Researcher: The target is a helix-turn-helix transcriptional regulator from Eubacteriales.

Its sequence is: MQSYERKQGRQMPQFVQTEQQRELIESLVRELPLYRKKMHMSQAELGDAIGKSRQKISEMERGAAPLGWDTYLAILMVLGAHGVLEPRGRDAERLAATGKLIGGRIRL

The starting minibinder is: MLKALKVLYEKAAPEFKPIIKKLIEAFENGPSPDPGDLDVDFDEIDRMLEEIGPTKEGIIKLAIRLLLEYIREAKEAKAAQ

Co-folded model of the target and the binder:
Amino acid sequence: MQSYERKQGRQMPQFVQTEQQRELIESLVRELPLYRKKMHMSQAELGDAIGKSRQKISEMERGAAPLGWDTYLAILMVLGAHGVLEPRGRDAERLAATGKLIGGRIRL
Amino acid sequence: MLKALKVLYEKAAPEFKPIIKKLIEAFENGPSPDPGDLDVDFDEIDRMLEEIGPTKEGIIKLAIRLLLEYIREAKEAKAAQ
Repeated sequence: MQSYERKQGRQMPQFVQTEQQRELIESLVRELPLYRKKMHMSQAELGDAIGKSRQKISEMERGAAPLGWDTYLAILMVLGAHGVLEPRGRDAERLAATGKLIGGRIRL
Repeated sequence: MLKALKVLYEKAAPEFKPIIKKLIEAFENGPSPDPGDLDVDFDEIDRMLEEIGPTKEGIIKLAIRLLLEYIREAKEAKAAQ
């Protein structure tokens, strides 16, 4: 009887958050109010840009809501579009680390 | 993701707009919002990105590459099932 020893299978194969993913996401959302201020956006306006309610943005900034890669990447695109991500330094390192985690999971 | 791509389309330098438009169209015309179901020509988009070359919008180029990798991973995972 092998089935009782297995964890329940996931029905969502496209995205599984690891600890490294979580750390990247948390580091970004910790700075999100500063980026938002630089863009001159309210929480409602940022939510509108990425398809989330103001309440969801507030929850994300407090660390109360989990984020998937799709939401994380959407935020990065909006930040990049407004020119508030630095081309070198920690912002660039965060993006590079994101790429390694996504790409590393699809390498055999 | 579609709304963020439209924001990017509005603000990105002209050389990125054809690429972003292809991604917007893939999401709008796809059978579902599932990235594993998107119809994306990765070789074409990679070629278009390479032709842009170095740019002061390097963060935008990298963000697009990250999105492509995310879509590619989702499609490969689905195909392996």

Modeller: All structures and outcomes here are computed predictions, with no experimental measurement behind them.

Researcher: What does Y70L do in the binder's helix 4?

Modeller: It is computed to be unfavorable. Tyrosine rests against the target's W69, D70 and L73, while leucine keeps W69 and L73 but loses D70. The broad ring probably covers this patch better.

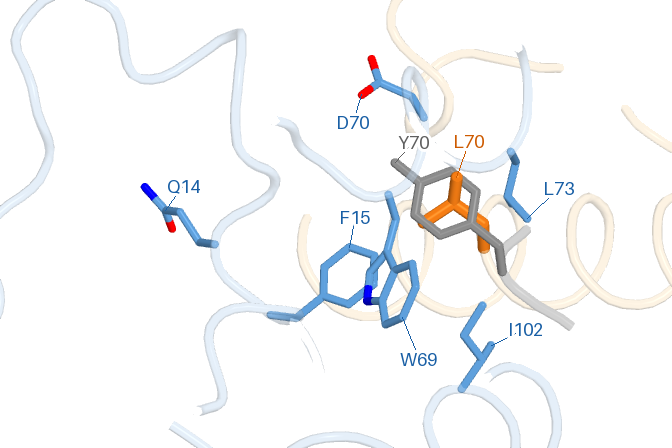
Binder substitution Y70L, with the old side chain gray, the new one orange and target residues, including W69, D70 and L73, blue. In every panel, a dashed line is a polar contact in that particular model; the text counts only contacts that most of the models share.

Researcher: And E69Q, next door?

Modeller: This is also unfavorable in the prediction. Glutamine meets the target's I102 as glutamate does, but binder L66 loses contact with target L73. Since the side chains are similar in size, the missing negative charge may matter.

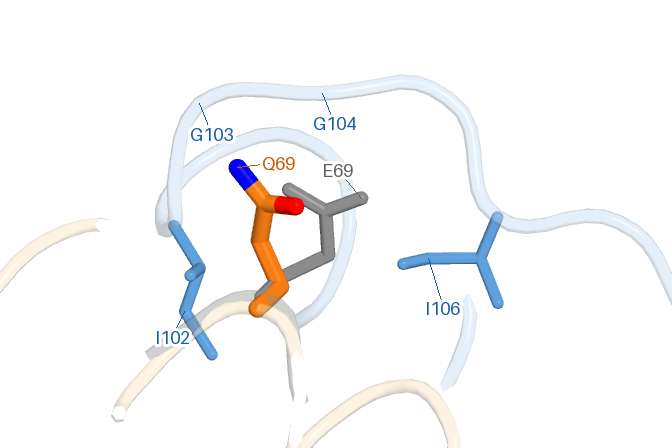
E69Q with target I102, G103, G104 and I106.

Researcher: What about E69D, which keeps the charge?

Modeller: It is computed to be neutral, so E69 stays. The shorter aspartate only grazes target I102. Together with the glutamine variant, this suggests that charge counts for more here than close packing.

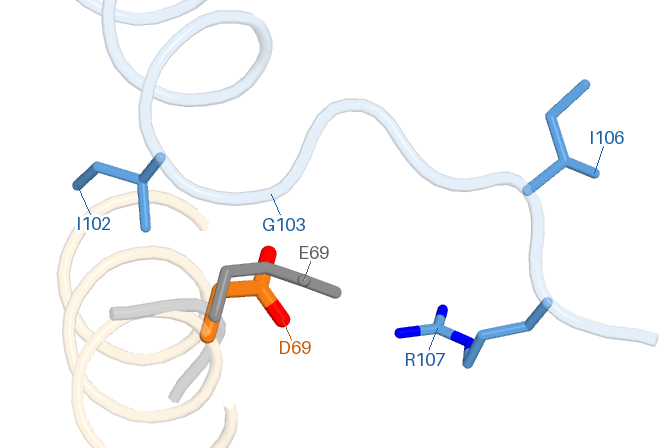
E69D with target I102, G103, I106 and R107.

Researcher: How does L67F fare, also in helix 4?

Modeller: It comes out as strongly unfavorable. Leucine lies against target M77, whereas the phenylalanine variant cannot be placed reliably. The ring may be too bulky, but there are no dependable contacts to confirm that.

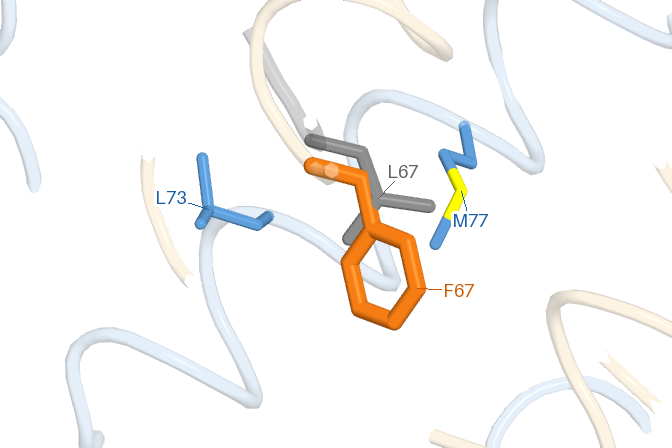
L67F with target L73 and M77.

Researcher: What happens with K3Y in helix 1?

Modeller: The computed effect is unfavorable. Lysine forms a salt bridge with target D48, which tyrosine trades for contact with target I50 and G51. That packing apparently does not make up for the charge pair.

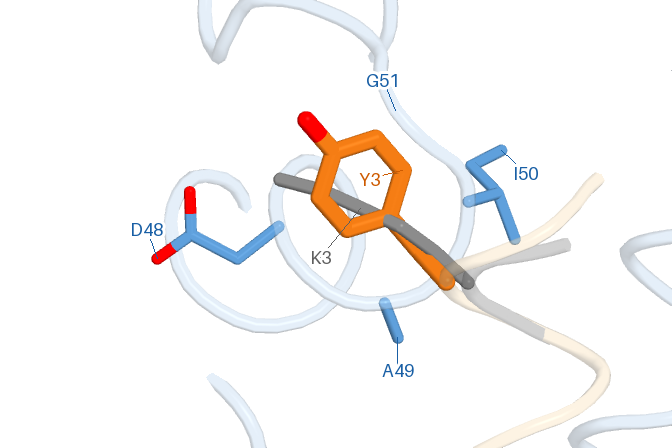
K3Y with target D48, A49, I50 and G51.

Researcher: And I59F in helix 4?

Modeller: That is computed to be unfavorable. Isoleucine nestles against the target's loop residues L85, E86 and P87 and its helical L95. Phenylalanine keeps only P87 of these and adds target G80, while binder L66 gains target I102. The compact, branched shape seems to suit this site better.

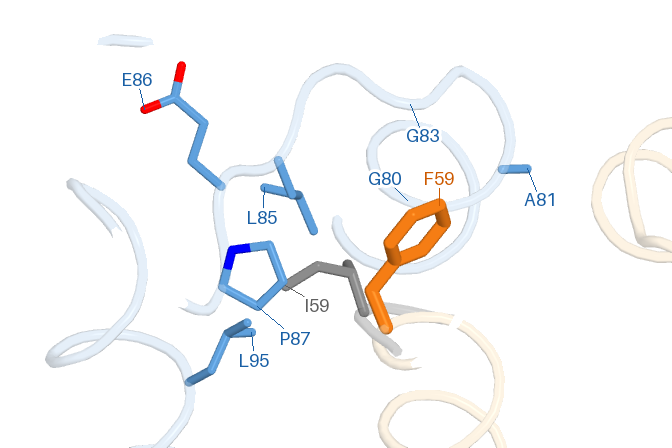
I59F with target G80, L85, E86, P87 and L95.

Researcher: What about L62E, a turn along that helix?

Modeller: It is computed to be favorable and gives the best design so far. Glutamate touches target L95, as leucine does. Elsewhere, binder V7 gains target V78, and binder L67 loosens from target M77. These shifts do not clearly explain the improvement.

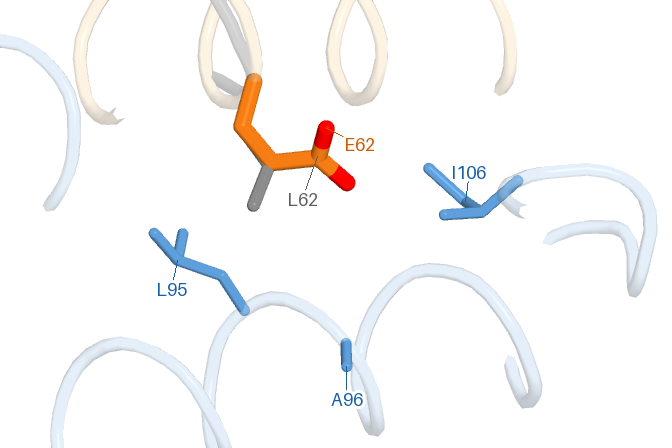
L62E with target L95, A96 and I106.

Researcher: From that design, what does E62P do?

Modeller: The prediction is unfavorable, so E62 is kept. Proline hardly reaches target L95, although binder L67 regains target M77. Lacking a backbone amide hydrogen, proline may also disturb helix 4.

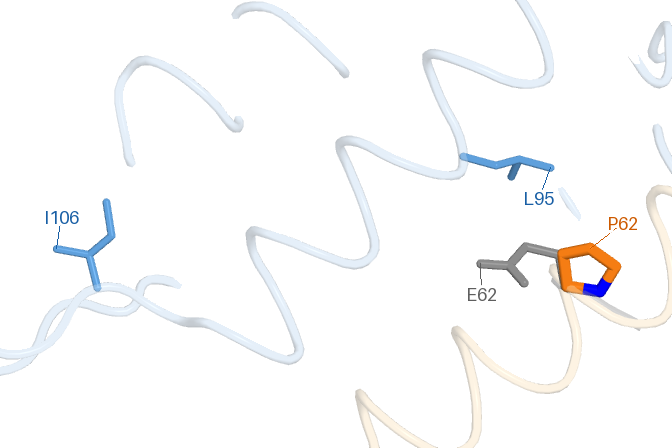
E62P with target L95 and I106.

Researcher: How about L67M?

Modeller: It is computed to be unfavorable. In the best design so far, L67 just brushes target L73 and M77, while methionine settles against M77. The closer contact does not explain the setback, though both this and L67F suggest that leucine's shape fits better.

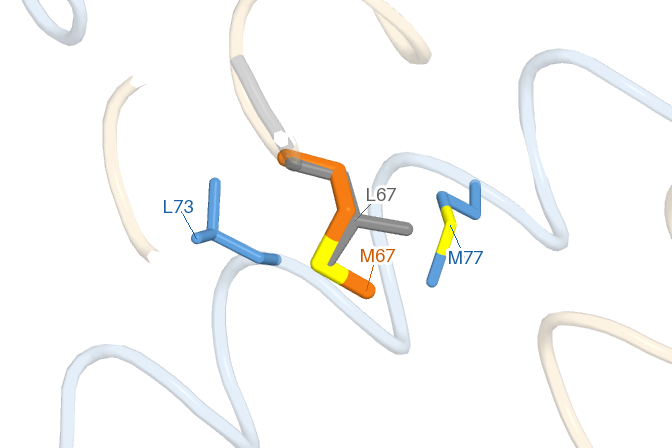
L67M with target L73 and M77.

Researcher: And Y70K?

Modeller: The computed result is strongly unfavorable. Tyrosine now spans target W69, D70, L73 and I102, and lysine retains only W69. The binder's I59, L66 and E73 lose target P87, L95 and I102 respectively, although binder A63 and L67 gain target M77 and L66 gains I102. As with Y70L, losing the ring probably hurts, and a charge may suit this largely nonpolar patch even less.

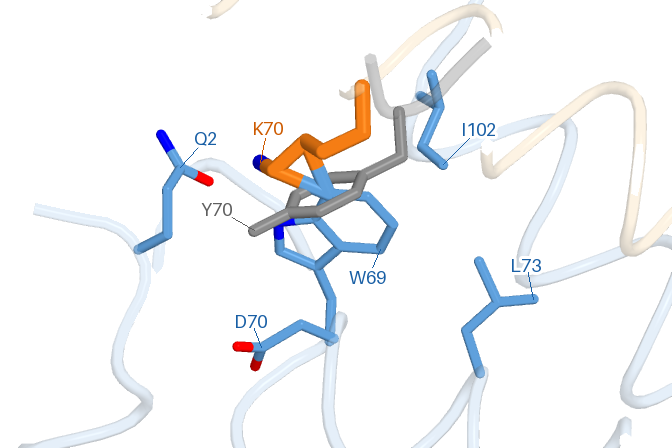
Y70K with target W69, D70, L73 and I102.

Researcher: What does G58I do in helix 4?

Modeller: This substitution is computed to be favorable and is carried forward with E62. Neither residue touches the target consistently, and binder E62 loses target L95, so the contacts offer no explanation. Replacing a flexible glycine might steady the helix.

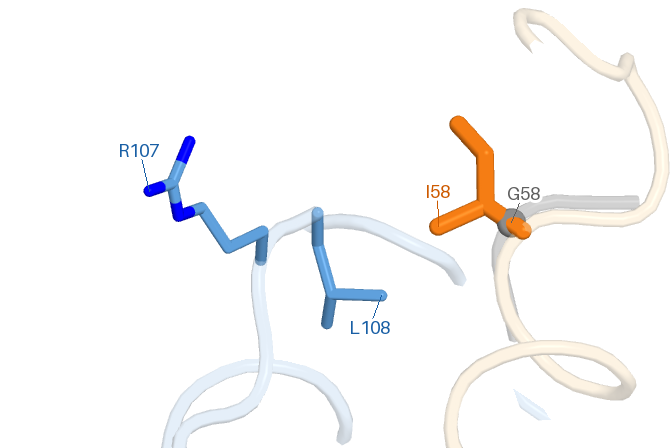
G58I with target R107 and L108.

Researcher: What about L5F in helix 1?

Modeller: It is strongly unfavorable in the prediction. Both side chains lie against target M77, leaving the large penalty unexplained. The rigid ring may be hard to accommodate there.

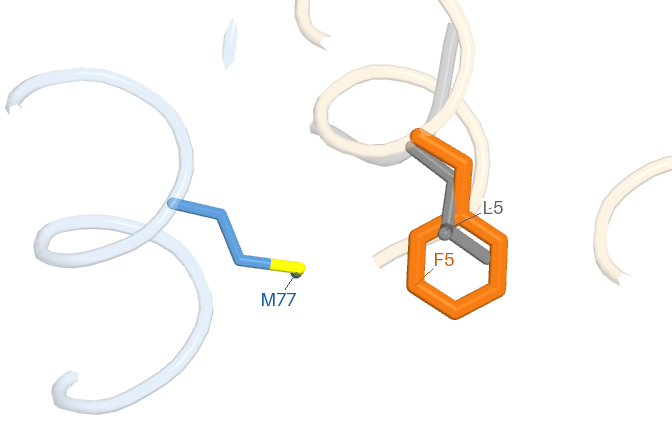
L5F with target M77.

Researcher: And V7M, in the same helix?

Modeller: That variant is computed to be unfavorable. Valine at this stage touches target A49. Methionine keeps it and reaches target M41, V78 and H82, while binder E73 gains a salt bridge to target R105. The added contacts do not account for the result, although confining a long, flexible side chain may carry a cost.

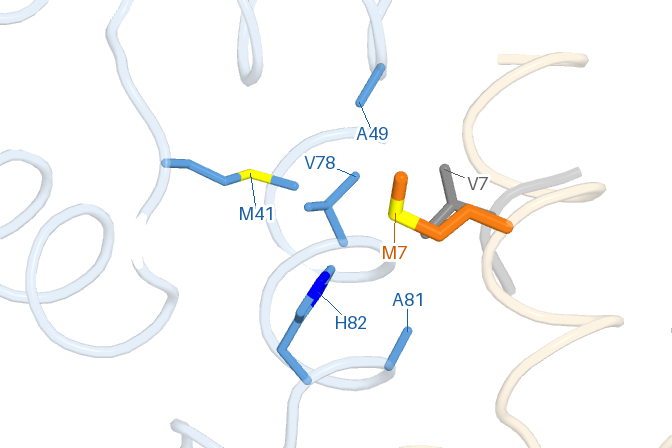
V7M with target M41, A49, V78 and H82.

Researcher: How does L66E fare in helix 4?

Modeller: The computed effect is strongly unfavorable. Leucine sits against target L73 and T98. Glutamate keeps T98 and hydrogen-bonds to the backbone of target G99, but gives up L73. Binder M1 also loses target D70, while binder E62 regains target L95. Partly burying a charge probably costs more than the hydrogen bond returns.

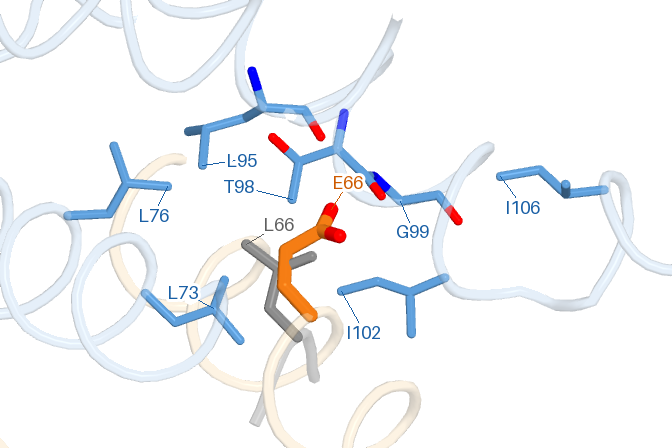
L66E with target L73, L95, T98 and G99.

Researcher: What about A63L, a turn earlier?

Modeller: It is computed to be favorable and joins the best design so far. Alanine scarcely reaches target M77, whereas leucine packs against both L76 and M77. Binder I60 and E62 pick up target G80 and L95 respectively, though binder M1 loses target A74. Leucine likely fills nonpolar space that alanine leaves open.

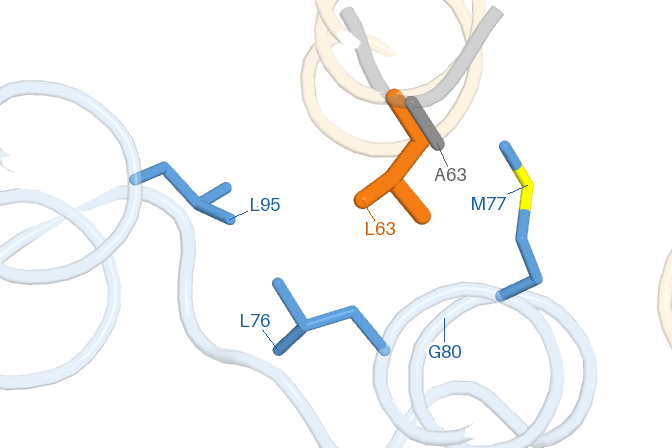
A63L with target L76, M77, G80 and L95.

Researcher: And A74M, further along the binder's helix 4?

Modeller: It is computed to be neutral, so alanine stays. Neither side chain makes lasting contact with the target. Binder A4 gains target M77 as binder L67 loses it, and binder Y70 adds a hydrogen bond to target D70, with no clear net benefit.

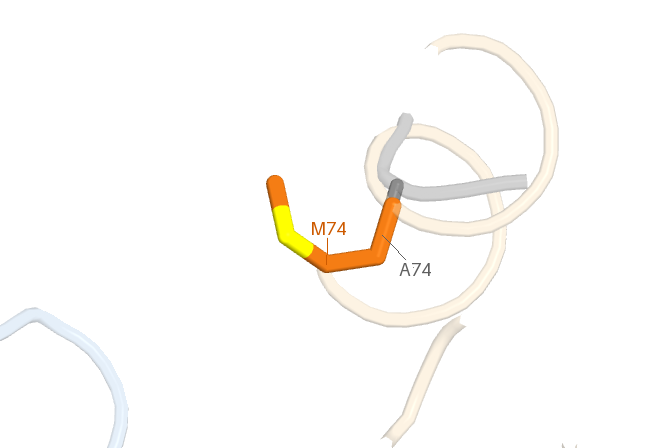
A74M in the binder, with no target residue near enough to draw.

Researcher: Which design is best overall?

Modeller: The one carrying L62E, G58I and A63L. It is computed to be far more favorable than the start, and its interface is predicted with confidence.

Its sequence is: MLKALKVLYEKAAPEFKPIIKKLIEAFENGPSPDPGDLDVDFDEIDRMLEEIGPTKEIIIKELIRLLLEYIREAKEAKAAQ

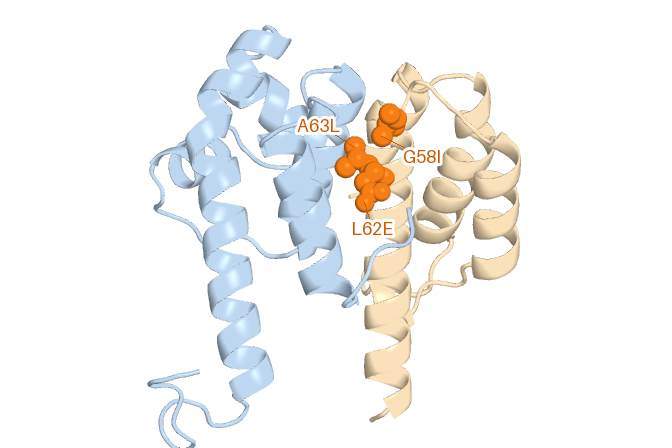
The final complex, with the target pale blue, the binder pale orange and side chains that differ from the start as orange spheres.

Researcher: What does this target want from a binder?

Modeller: The predictions favor a closely fitted, mostly nonpolar face on helix 4. It has branched I59 against the target's L85 to P87 loop, L63 on target L76 and M77, L66 by target L95 and T98, L67 on target M77, and aromatic Y70 across target W69, D70, L73 and I102. Alongside, they favor glutamate at binder position 62, an acidic residue at 69, and isoleucine over glycine at 58, despite its lack of steady contact.

On helix 1, binder A4 makes a backbone hydrogen bond with target A49, while L8 and K11 meet target A81. Lysine is preferred to tyrosine at binder position 3, although in the final design it lies against target I50 without the initial salt bridge.

In the binder, the predictions argue against phenylalanine at 5, 59 or 67, methionine at 7 or 67, proline at 62, glutamate at 66, glutamine at 69, and leucine or lysine at 70. They favor extra bulk at the interface where there appears to be nonpolar space to fill, as at 63.